Biochemist: The surface this minibinder covers is mostly helical, with greasy side chains set among polar and charged ones. It belongs to a YlbF family regulator from unclassified Bacillota, possibly just one domain of it.

The target is: MDDLQNQTVEFVEQIKKSDVYINFLQSKKNLALKPNLSAQFDEFRKSCFEIQLGHNYGYYNCYEQLVNLKNANDELLSHSLVKEFMEDEIKMTKLIWEIFNHLVEEIEFDVDFLE

The starting binder is: MSVYERVLEAARRGDLDELDRLFERVKRASLRNAMEFLDAADELARSIENRDVKRKLFEIASTVRVRMNLENPGVPVPVDLSVL

Predicted starting complex, target first:
Amino acid sequence: MDDLQNQTVEFVEQIKKSDVYINFLQSKKNLALKPNLSAQFDEFRKSCFEIQLGHNYGYYNCYEQLVNLKNANDELLSHSLVKEFMEDEIKMTKLIWEIFNHLVEEIEFDVDFLE
Amino acid sequence: MSVYERVLEAARRGDLDELDRLFERVKRASLRNAMEFLDAADELARSIENRDVKRKLFEIASTVRVRMNLENPGVPVPVDLSVL
């Protein structure tokens, strides 16, 4: 087996031992145990993305629509299981992007042509 | 100065016309450092009182967020509701 591949497996295992990952898995499981709540949150996330996607095509402004969607879902978004999952997911996403950014910084690809 | 740094600077000085011009560039800009931009844009948006500037900055950030979600399946980039 390639030594680099073995080190990659070990690195992922270290990520899985982190508090960020453990909290993300736990809040994900806790939310999943409430199927109706989880389904409502999935619909909310889908609506958020669809609003942003329509804005990306230049048809309308998404800010006001997202404010309205947030306010219309106040009870859902105030639920502790939803709040905990949202917070933990954001932290997990940031960790993955920090790792990715570190890798590309150290490799030093010549990317000026992409500016 | 990256296009993302230009967006943040324009937002700090409230330059709506420059934000509109930069928006077209952001639609096709590299996603390198996009997550750093999103973090900085969210932080800046919390302190902006001018609603038009705040809305425009958020909308530029939303375009980047959509591109990240579409181009990197498997790693979601959720909207930070605290800026709303």

Structural biologist: The structures and binding effects here are all model predictions, not experimental findings. Every substitution is in the binder, and each variant is built on and compared with the running best.

Biochemist: Take M35Q with F58K. Met35, in helix 3, rests on the target's Lys94 and Trp97; Phe58, in helix 4, on its Cys62, Tyr63 and Leu66.

Structural biologist: Predicted affinity is far lower, and no reliable pose emerges. Both substitutions put polar groups against largely nonpolar surface, so either could be responsible.

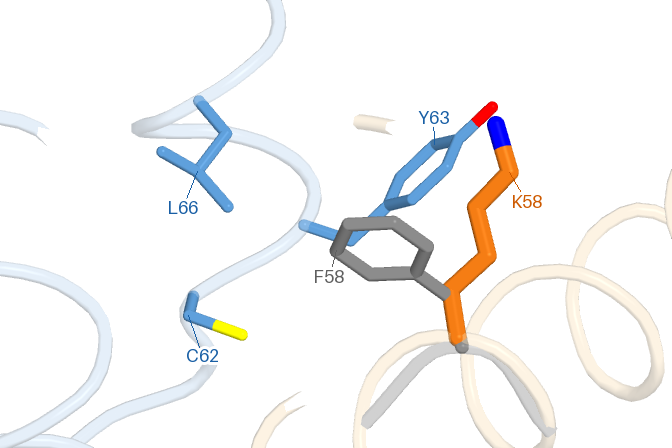
F58K, laid onto the earlier design's pose, beside target Cys62, Tyr63 and Leu66, with the old side chain gray, the new one orange and target residues blue. In every panel, a dashed line is a polar contact in that particular model; a bond that most other predictions lack is treated as absent in the text.

Biochemist: What about L70A and L84E? Leu70, in helix 4, touches the target's Phe49, and the terminal Leu84 lies against its Tyr63, Leu66, Val67 and Lys70.

Structural biologist: They are expected to hurt badly, leaving the binder's placement uncertain. Alanine offers less surface, and glutamate is probably costly in that greasy patch.

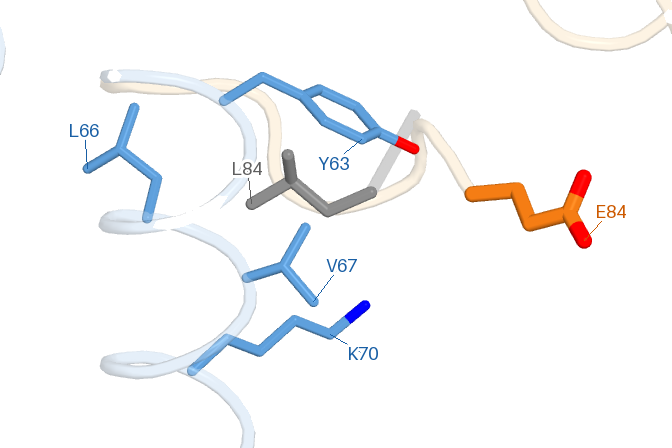
L84E with target Tyr63, Leu66, Val67 and Lys70.

Biochemist: And R32M, V79H and L81E? Arg32, in helix 3, meets target Val111. In the binder's tail, Val79 grazes target Cys48 and Gln52, while Leu81 nestles among Phe44, Lys70, Leu77 and Met86.

Structural biologist: These are predicted to be very harmful, with no dependable pose. Burying a charge in Leu81's pocket is a plausible cause, though it isn't isolated.

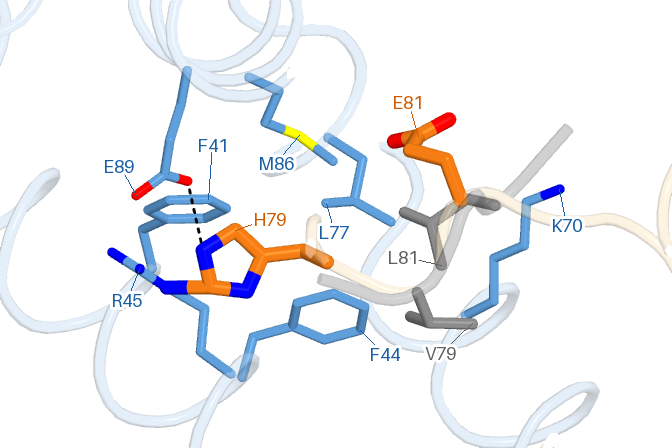
L81E and V79H with target residues including Phe44, Lys70, Leu77 and Met86.

Biochemist: Suppose R32F comes with V75T, replacing a tail valine that touches the target's Ile96 and Trp97.

Structural biologist: Predicted affinity is about the same, so neither is kept. Phe32 retains target Val111 and adds Asn101, Val104 and Glu105. Thr75 stays on Ile96 and hydrogen-bonds to Trp97. Losses elsewhere, including binder Leu81's contact with target Phe44, may offset the gains.

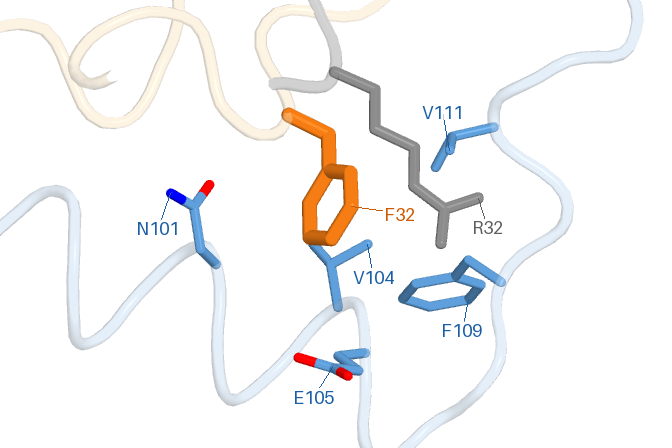
R32F with target Asn101, Val104, Glu105, Phe109 and Val111.

Biochemist: How do E36D, N69I and L84K fare? Glu36, in helix 3, brushes target Asn101; Asn69, in helix 4, leans on Phe49; Leu84 fills the patch by Tyr63.

Structural biologist: They are expected to hurt greatly, and the pose is unresolved. Either charge at binder position 84 accompanies a large predicted loss, suggesting that it needs a hydrophobic residue.

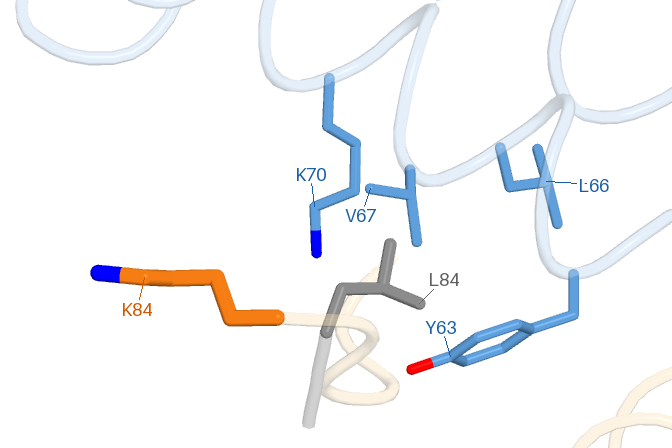
L84K with target Tyr63, Leu66, Val67 and Lys70.

Biochemist: Consider F23Y, F58Y and V66A. Phe23, in helix 2, skims target His55, and Phe58 sits by Tyr63. Val66, in helix 4, contacts target Phe49, Gln52 and Leu53.

Structural biologist: Predicted affinity is lower, without a trustworthy pose. An added hydroxyl at 58 may fit poorly, or alanine at 66 may leave a gap.

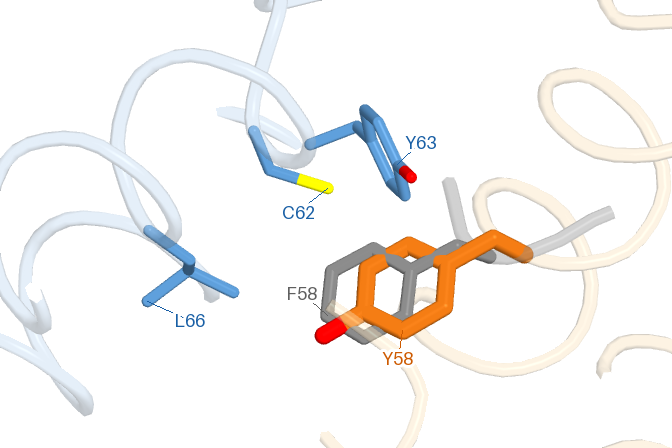
F58Y with target Cys62, Tyr63 and Leu66.

Biochemist: What of E59G, V75I and V79L? Glu59, in helix 4, touches target His55 and Asn61, with a backbone hydrogen bond to His55. Val75 lies on Ile96 and Trp97, and Val79 makes only glancing contact.

Structural biologist: The set is expected to help, and it becomes the running best. Gly59 keeps the backbone bond, Ile75 keeps both partners, and Leu79 reaches target Leu66. Binder Lys54 also gains target Tyr63, and Arg65 bonds to Gln52. Extra hydrophobic packing may contribute, but the credit can't be divided.

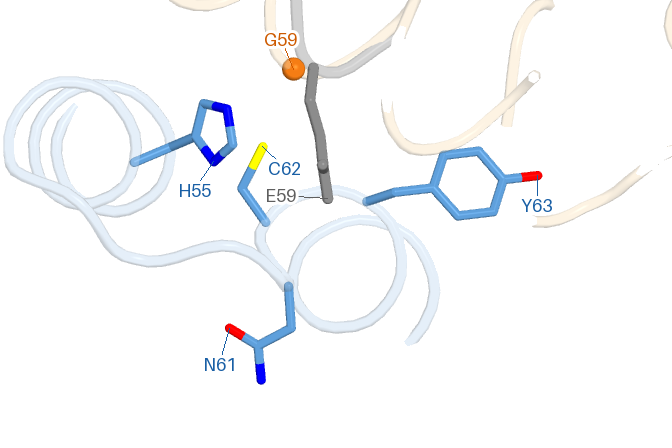
E59G with target His55, Asn61, Cys62 and Tyr63.

Biochemist: Now R32L, D39Q and D80V. Arg32 touches target Val111, Asp39 in helix 3 hardly reaches Lys94, and Asp80 in the tail rests on Ile90.

Structural biologist: Predicted affinity is much lower, with no convincing pose. The earlier contacts don't explain it, though removing three charges could disturb the binder.

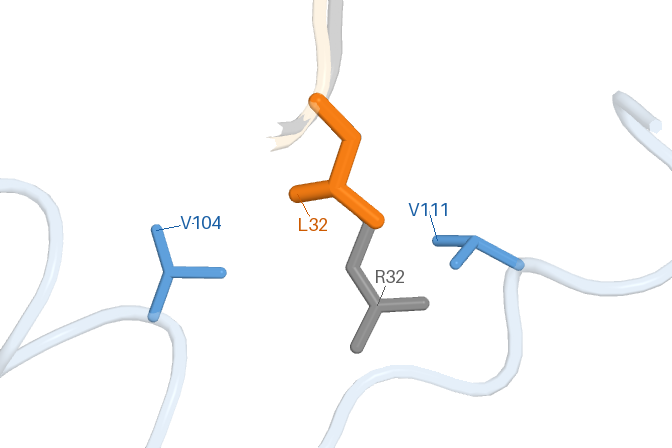
R32L, laid onto the earlier design's pose, with target Val104 and Val111.

Biochemist: And S30K, R55H and I75V? Ser30, in a loop, grazes target Glu115. Arg55, in helix 4, lies on Tyr63 and forms a salt bridge with Glu64. Ile75 touches Ile96 and Trp97.

Structural biologist: They are predicted to be harmless, without benefit, so the running best stands. Lys30 pairs with target Glu115. His55 loses the salt bridge but hydrogen-bonds to target Asn61, and Val75 holds isoleucine's contacts. One ion pair may simply replace another.

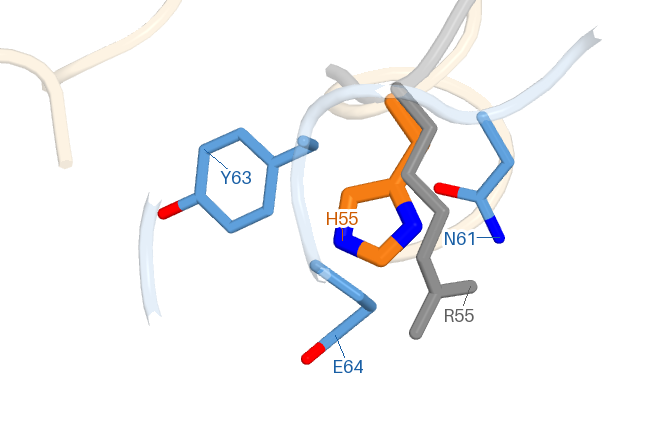
R55H with target Asn61, Tyr63 and Glu64.

Biochemist: Then R25E, L44I and F58V? Arg25 in helix 2 and Leu44 in helix 3 have no lasting target contact; Phe58 covers the target's Cys62, Tyr63 and Leu66.

Structural biologist: Predicted affinity is higher, and all three carry forward. Val58 touches only target Tyr63, and the other two remain off the interface, so contacts don't explain the gain. Position 58 apparently needs no ring, and may prefer a nonpolar residue to lysine or tyrosine.

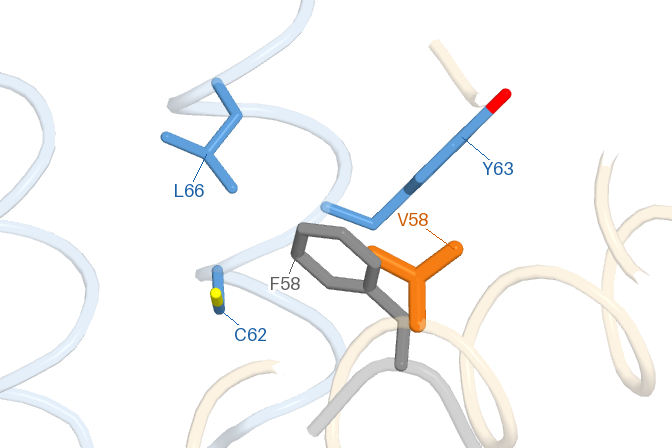
F58V with target Cys62, Tyr63 and Leu66.

Biochemist: What about P76Y and D80N in the tail? Pro76 lightly touches target Glu89, Thr93 and Trp97, and Asp80 rests on Ile90.

Structural biologist: The pair is expected to hurt. Tyr76 lies against target Glu89, its backbone bonding to Thr93, and Asn80 stays on Ile90. Contacts don't account for the loss; perhaps proline's rigidity or aspartate's charge helps shape the tail.

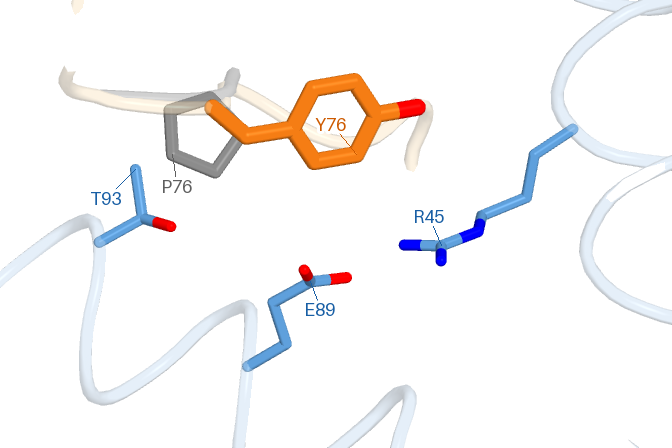
P76Y with target Arg45, Glu89 and Thr93.

Biochemist: Take D20E, S62R and P76Q. Asp20, in helix 2, has no steady partner. Ser62, in helix 4, hydrogen-bonds to target Gln52, and Pro76 skims the area around Thr93.

Structural biologist: That is predicted to be severely harmful, and no pose is credible. Arginine may be too bulky for serine's place, and the tail again loses its proline.

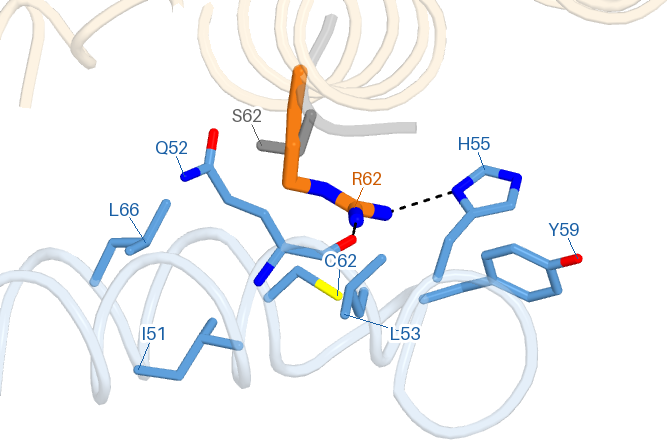
S62R with target residues including Gln52, Leu53, His55 and Leu66.

Biochemist: How about A29G, in the loop before helix 3, and I60L, in helix 4? Neither original residue consistently touches the target.

Structural biologist: These are predicted to be helpful and join the running best. Gly29 has no steady contact, and Leu60 just brushes target His55. Binder Leu31, however, now settles on target Trp97, Phe100 and Asn101, while binder Leu70 loses Phe49 and Leu81 loses Lys70. A more flexible loop might let helix 3 seat better.

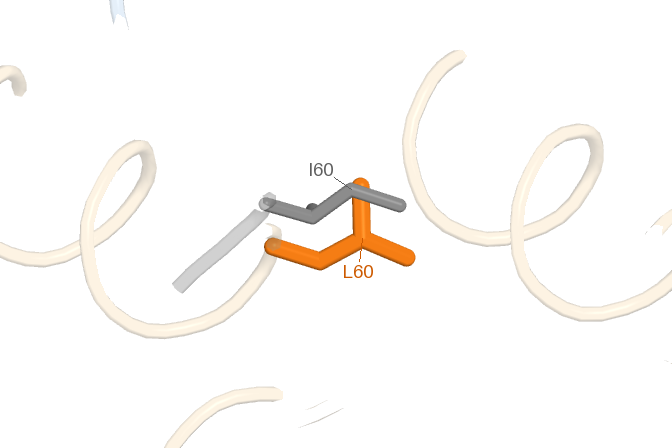
I60L, with no target residue near enough to be drawn.

Biochemist: And R67D with L81V? Arg67, in helix 4, grazes target Asn56; Leu81 sits among Phe44, Leu77 and Met86.

Structural biologist: Predicted affinity is essentially unchanged, and neither is adopted. Asp67 hydrogen-bonds to target Asn56, while Val81 keeps only Phe44. The pocket seems to tolerate a smaller hydrophobic residue.

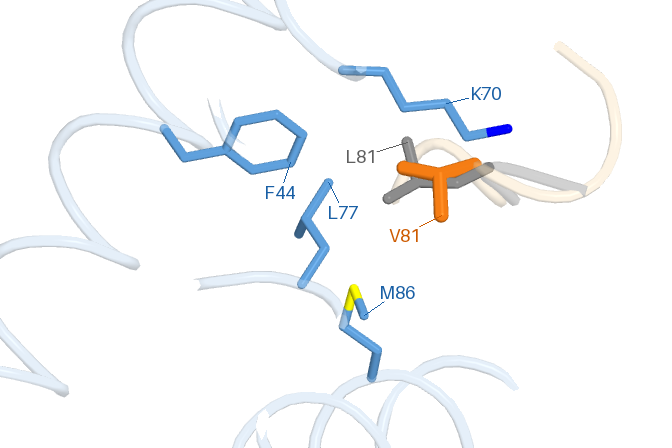
L81V with target Phe44, Lys70, Leu77 and Met86.

Biochemist: What about S2T, A45L and R51L? Ser2, at the N-terminus, and Ala45, in helix 3, lack steady target contacts. Arg51, in helix 4, just reaches target Tyr63.

Structural biologist: Predicted affinity is lower. Leu51 rests on target Tyr63, and the other two stay off the interface. The binder's tail loosens, with Leu79 losing target Leu66 and Leu81 losing Met86. A larger residue at 45 might disturb the fold.

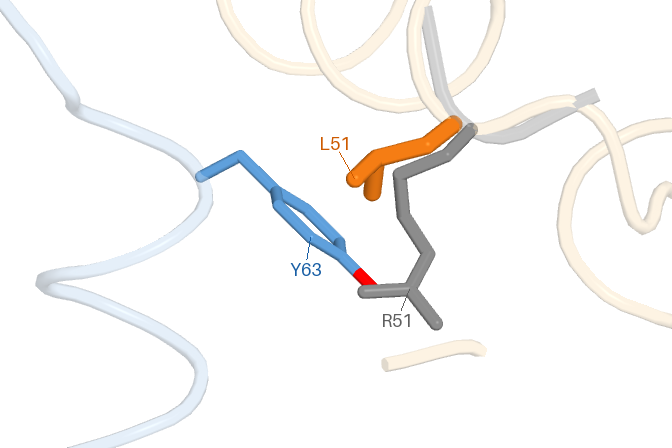
R51L with target Tyr63.

Biochemist: Consider V66R and M68F, both in helix 4. Val66 now contacts target Gln52, Leu53 and Asn56, and Met68 lies on Trp97.

Structural biologist: They are expected to hurt a great deal. Arg66 retains only target Leu53, Phe68 scarcely reaches Trp97, and binder Arg65 loses its bond to Gln52. The bulkier side chains probably keep the helix from seating closely.

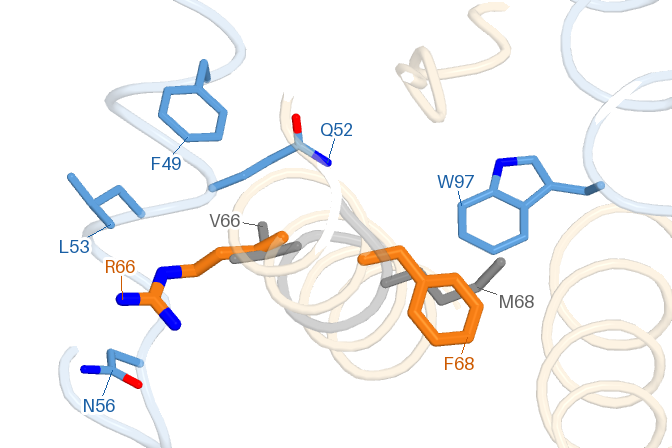
V66R and M68F with target Phe49, Gln52, Leu53, Asn56 and Trp97.

Biochemist: Suppose R51L and L81V come with N69Q. Arg51 and Asn69 only skim target Tyr63 and Phe49, respectively, while Leu81 occupies the Phe44 pocket.

Structural biologist: The combination is predicted to be harmless but no better, so it isn't kept. Leu51 presses on target Tyr63, Gln69 on Phe49, and Val81 on Phe44 and Met86. This suggests that R51L's earlier companions contributed to that variant's predicted loss.

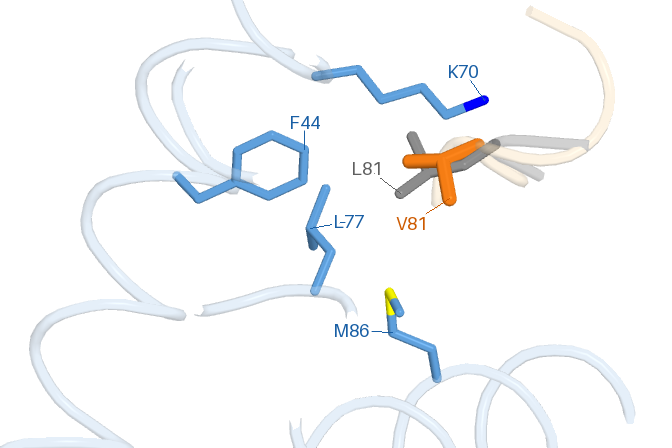
L81V with target Phe44, Lys70, Leu77 and Met86.

Biochemist: And R51V, V66E and L81R? Arg51 brushes target Tyr63, Val66 sits on Gln52, Leu53 and Asn56, and Leu81 on Phe44, Leu77 and Met86.

Structural biologist: Predicted affinity is far lower, and the pose shifts. Val51 still only brushes target Tyr63, and Glu66 keeps just Asn56, now with a hydrogen bond. Arg81 leaves the pocket for Ile90 and a salt bridge with Glu87. The new polar bonds apparently can't repay the lost hydrophobic packing.

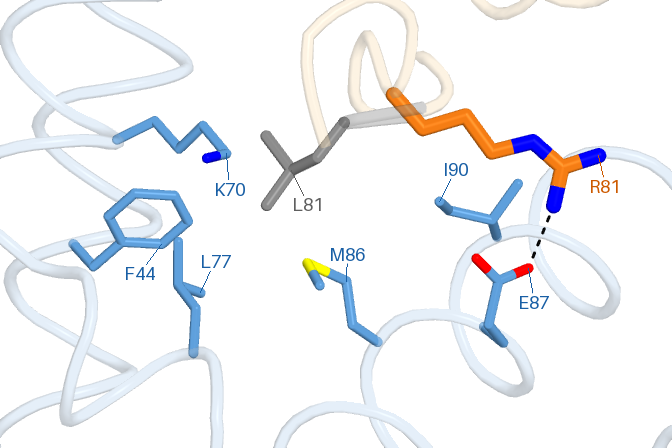
L81R with target Phe44, Lys70, Leu77, Met86, Glu87 and Ile90.

Biochemist: Which design is best overall?

Structural biologist: The one carrying R25E, A29G, L44I, F58V, E59G, I60L, V75I and V79L. Its predicted affinity is far higher than the starting binder's, and its interface is modelled with confidence.

Its sequence is: MSVYERVLEAARRGDLDELDRLFEEVKRGSLRNAMEFLDAADEIARSIENRDVKRKLVGLASTVRVRMNLENPGIPVPLDLSVL

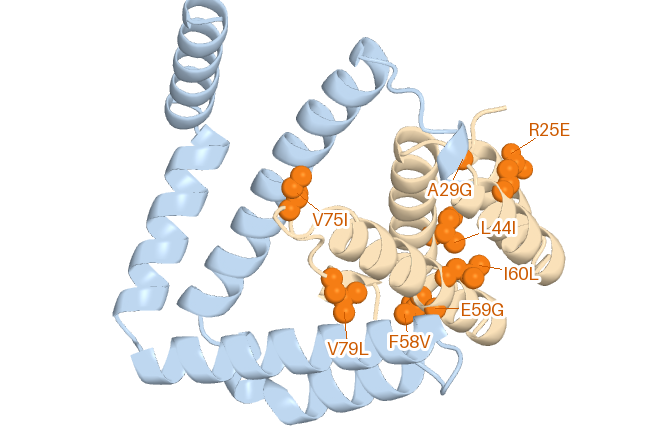
The final complex, with the target pale blue, the binder pale orange and side chains that differ from the start as orange spheres.

Biochemist: So what does this target want from a binder?

Structural biologist: The predictions favor hydrophobic anchors in the binder's tail: leucine or valine at 81 for the target's Phe44 pocket, and leucine at 84 for its Tyr63, Leu66 and Val67. Along helix 4, they favor valine at 58 against target Tyr63, a small serine at 62 bonding to Gln52, and valine at 66 against Leu53. Binder Leu31, Met35, Met68 and Ile75 gather around target Trp97, though position 75 also accepts valine or threonine.

Polar links complete the modelled interface: binder Arg32 with target Glu98 and Glu105, Arg55 with Glu64, Arg65 with Gln52, and Gly59's backbone with His55. The two salt-bridging arginines appear replaceable in some combinations.

The predictions argue against charges at binder positions 58, 66, 81 and 84, bulk at 62, and replacing Pro76. Since substitutions always come in groups, each of these preferences is an inference.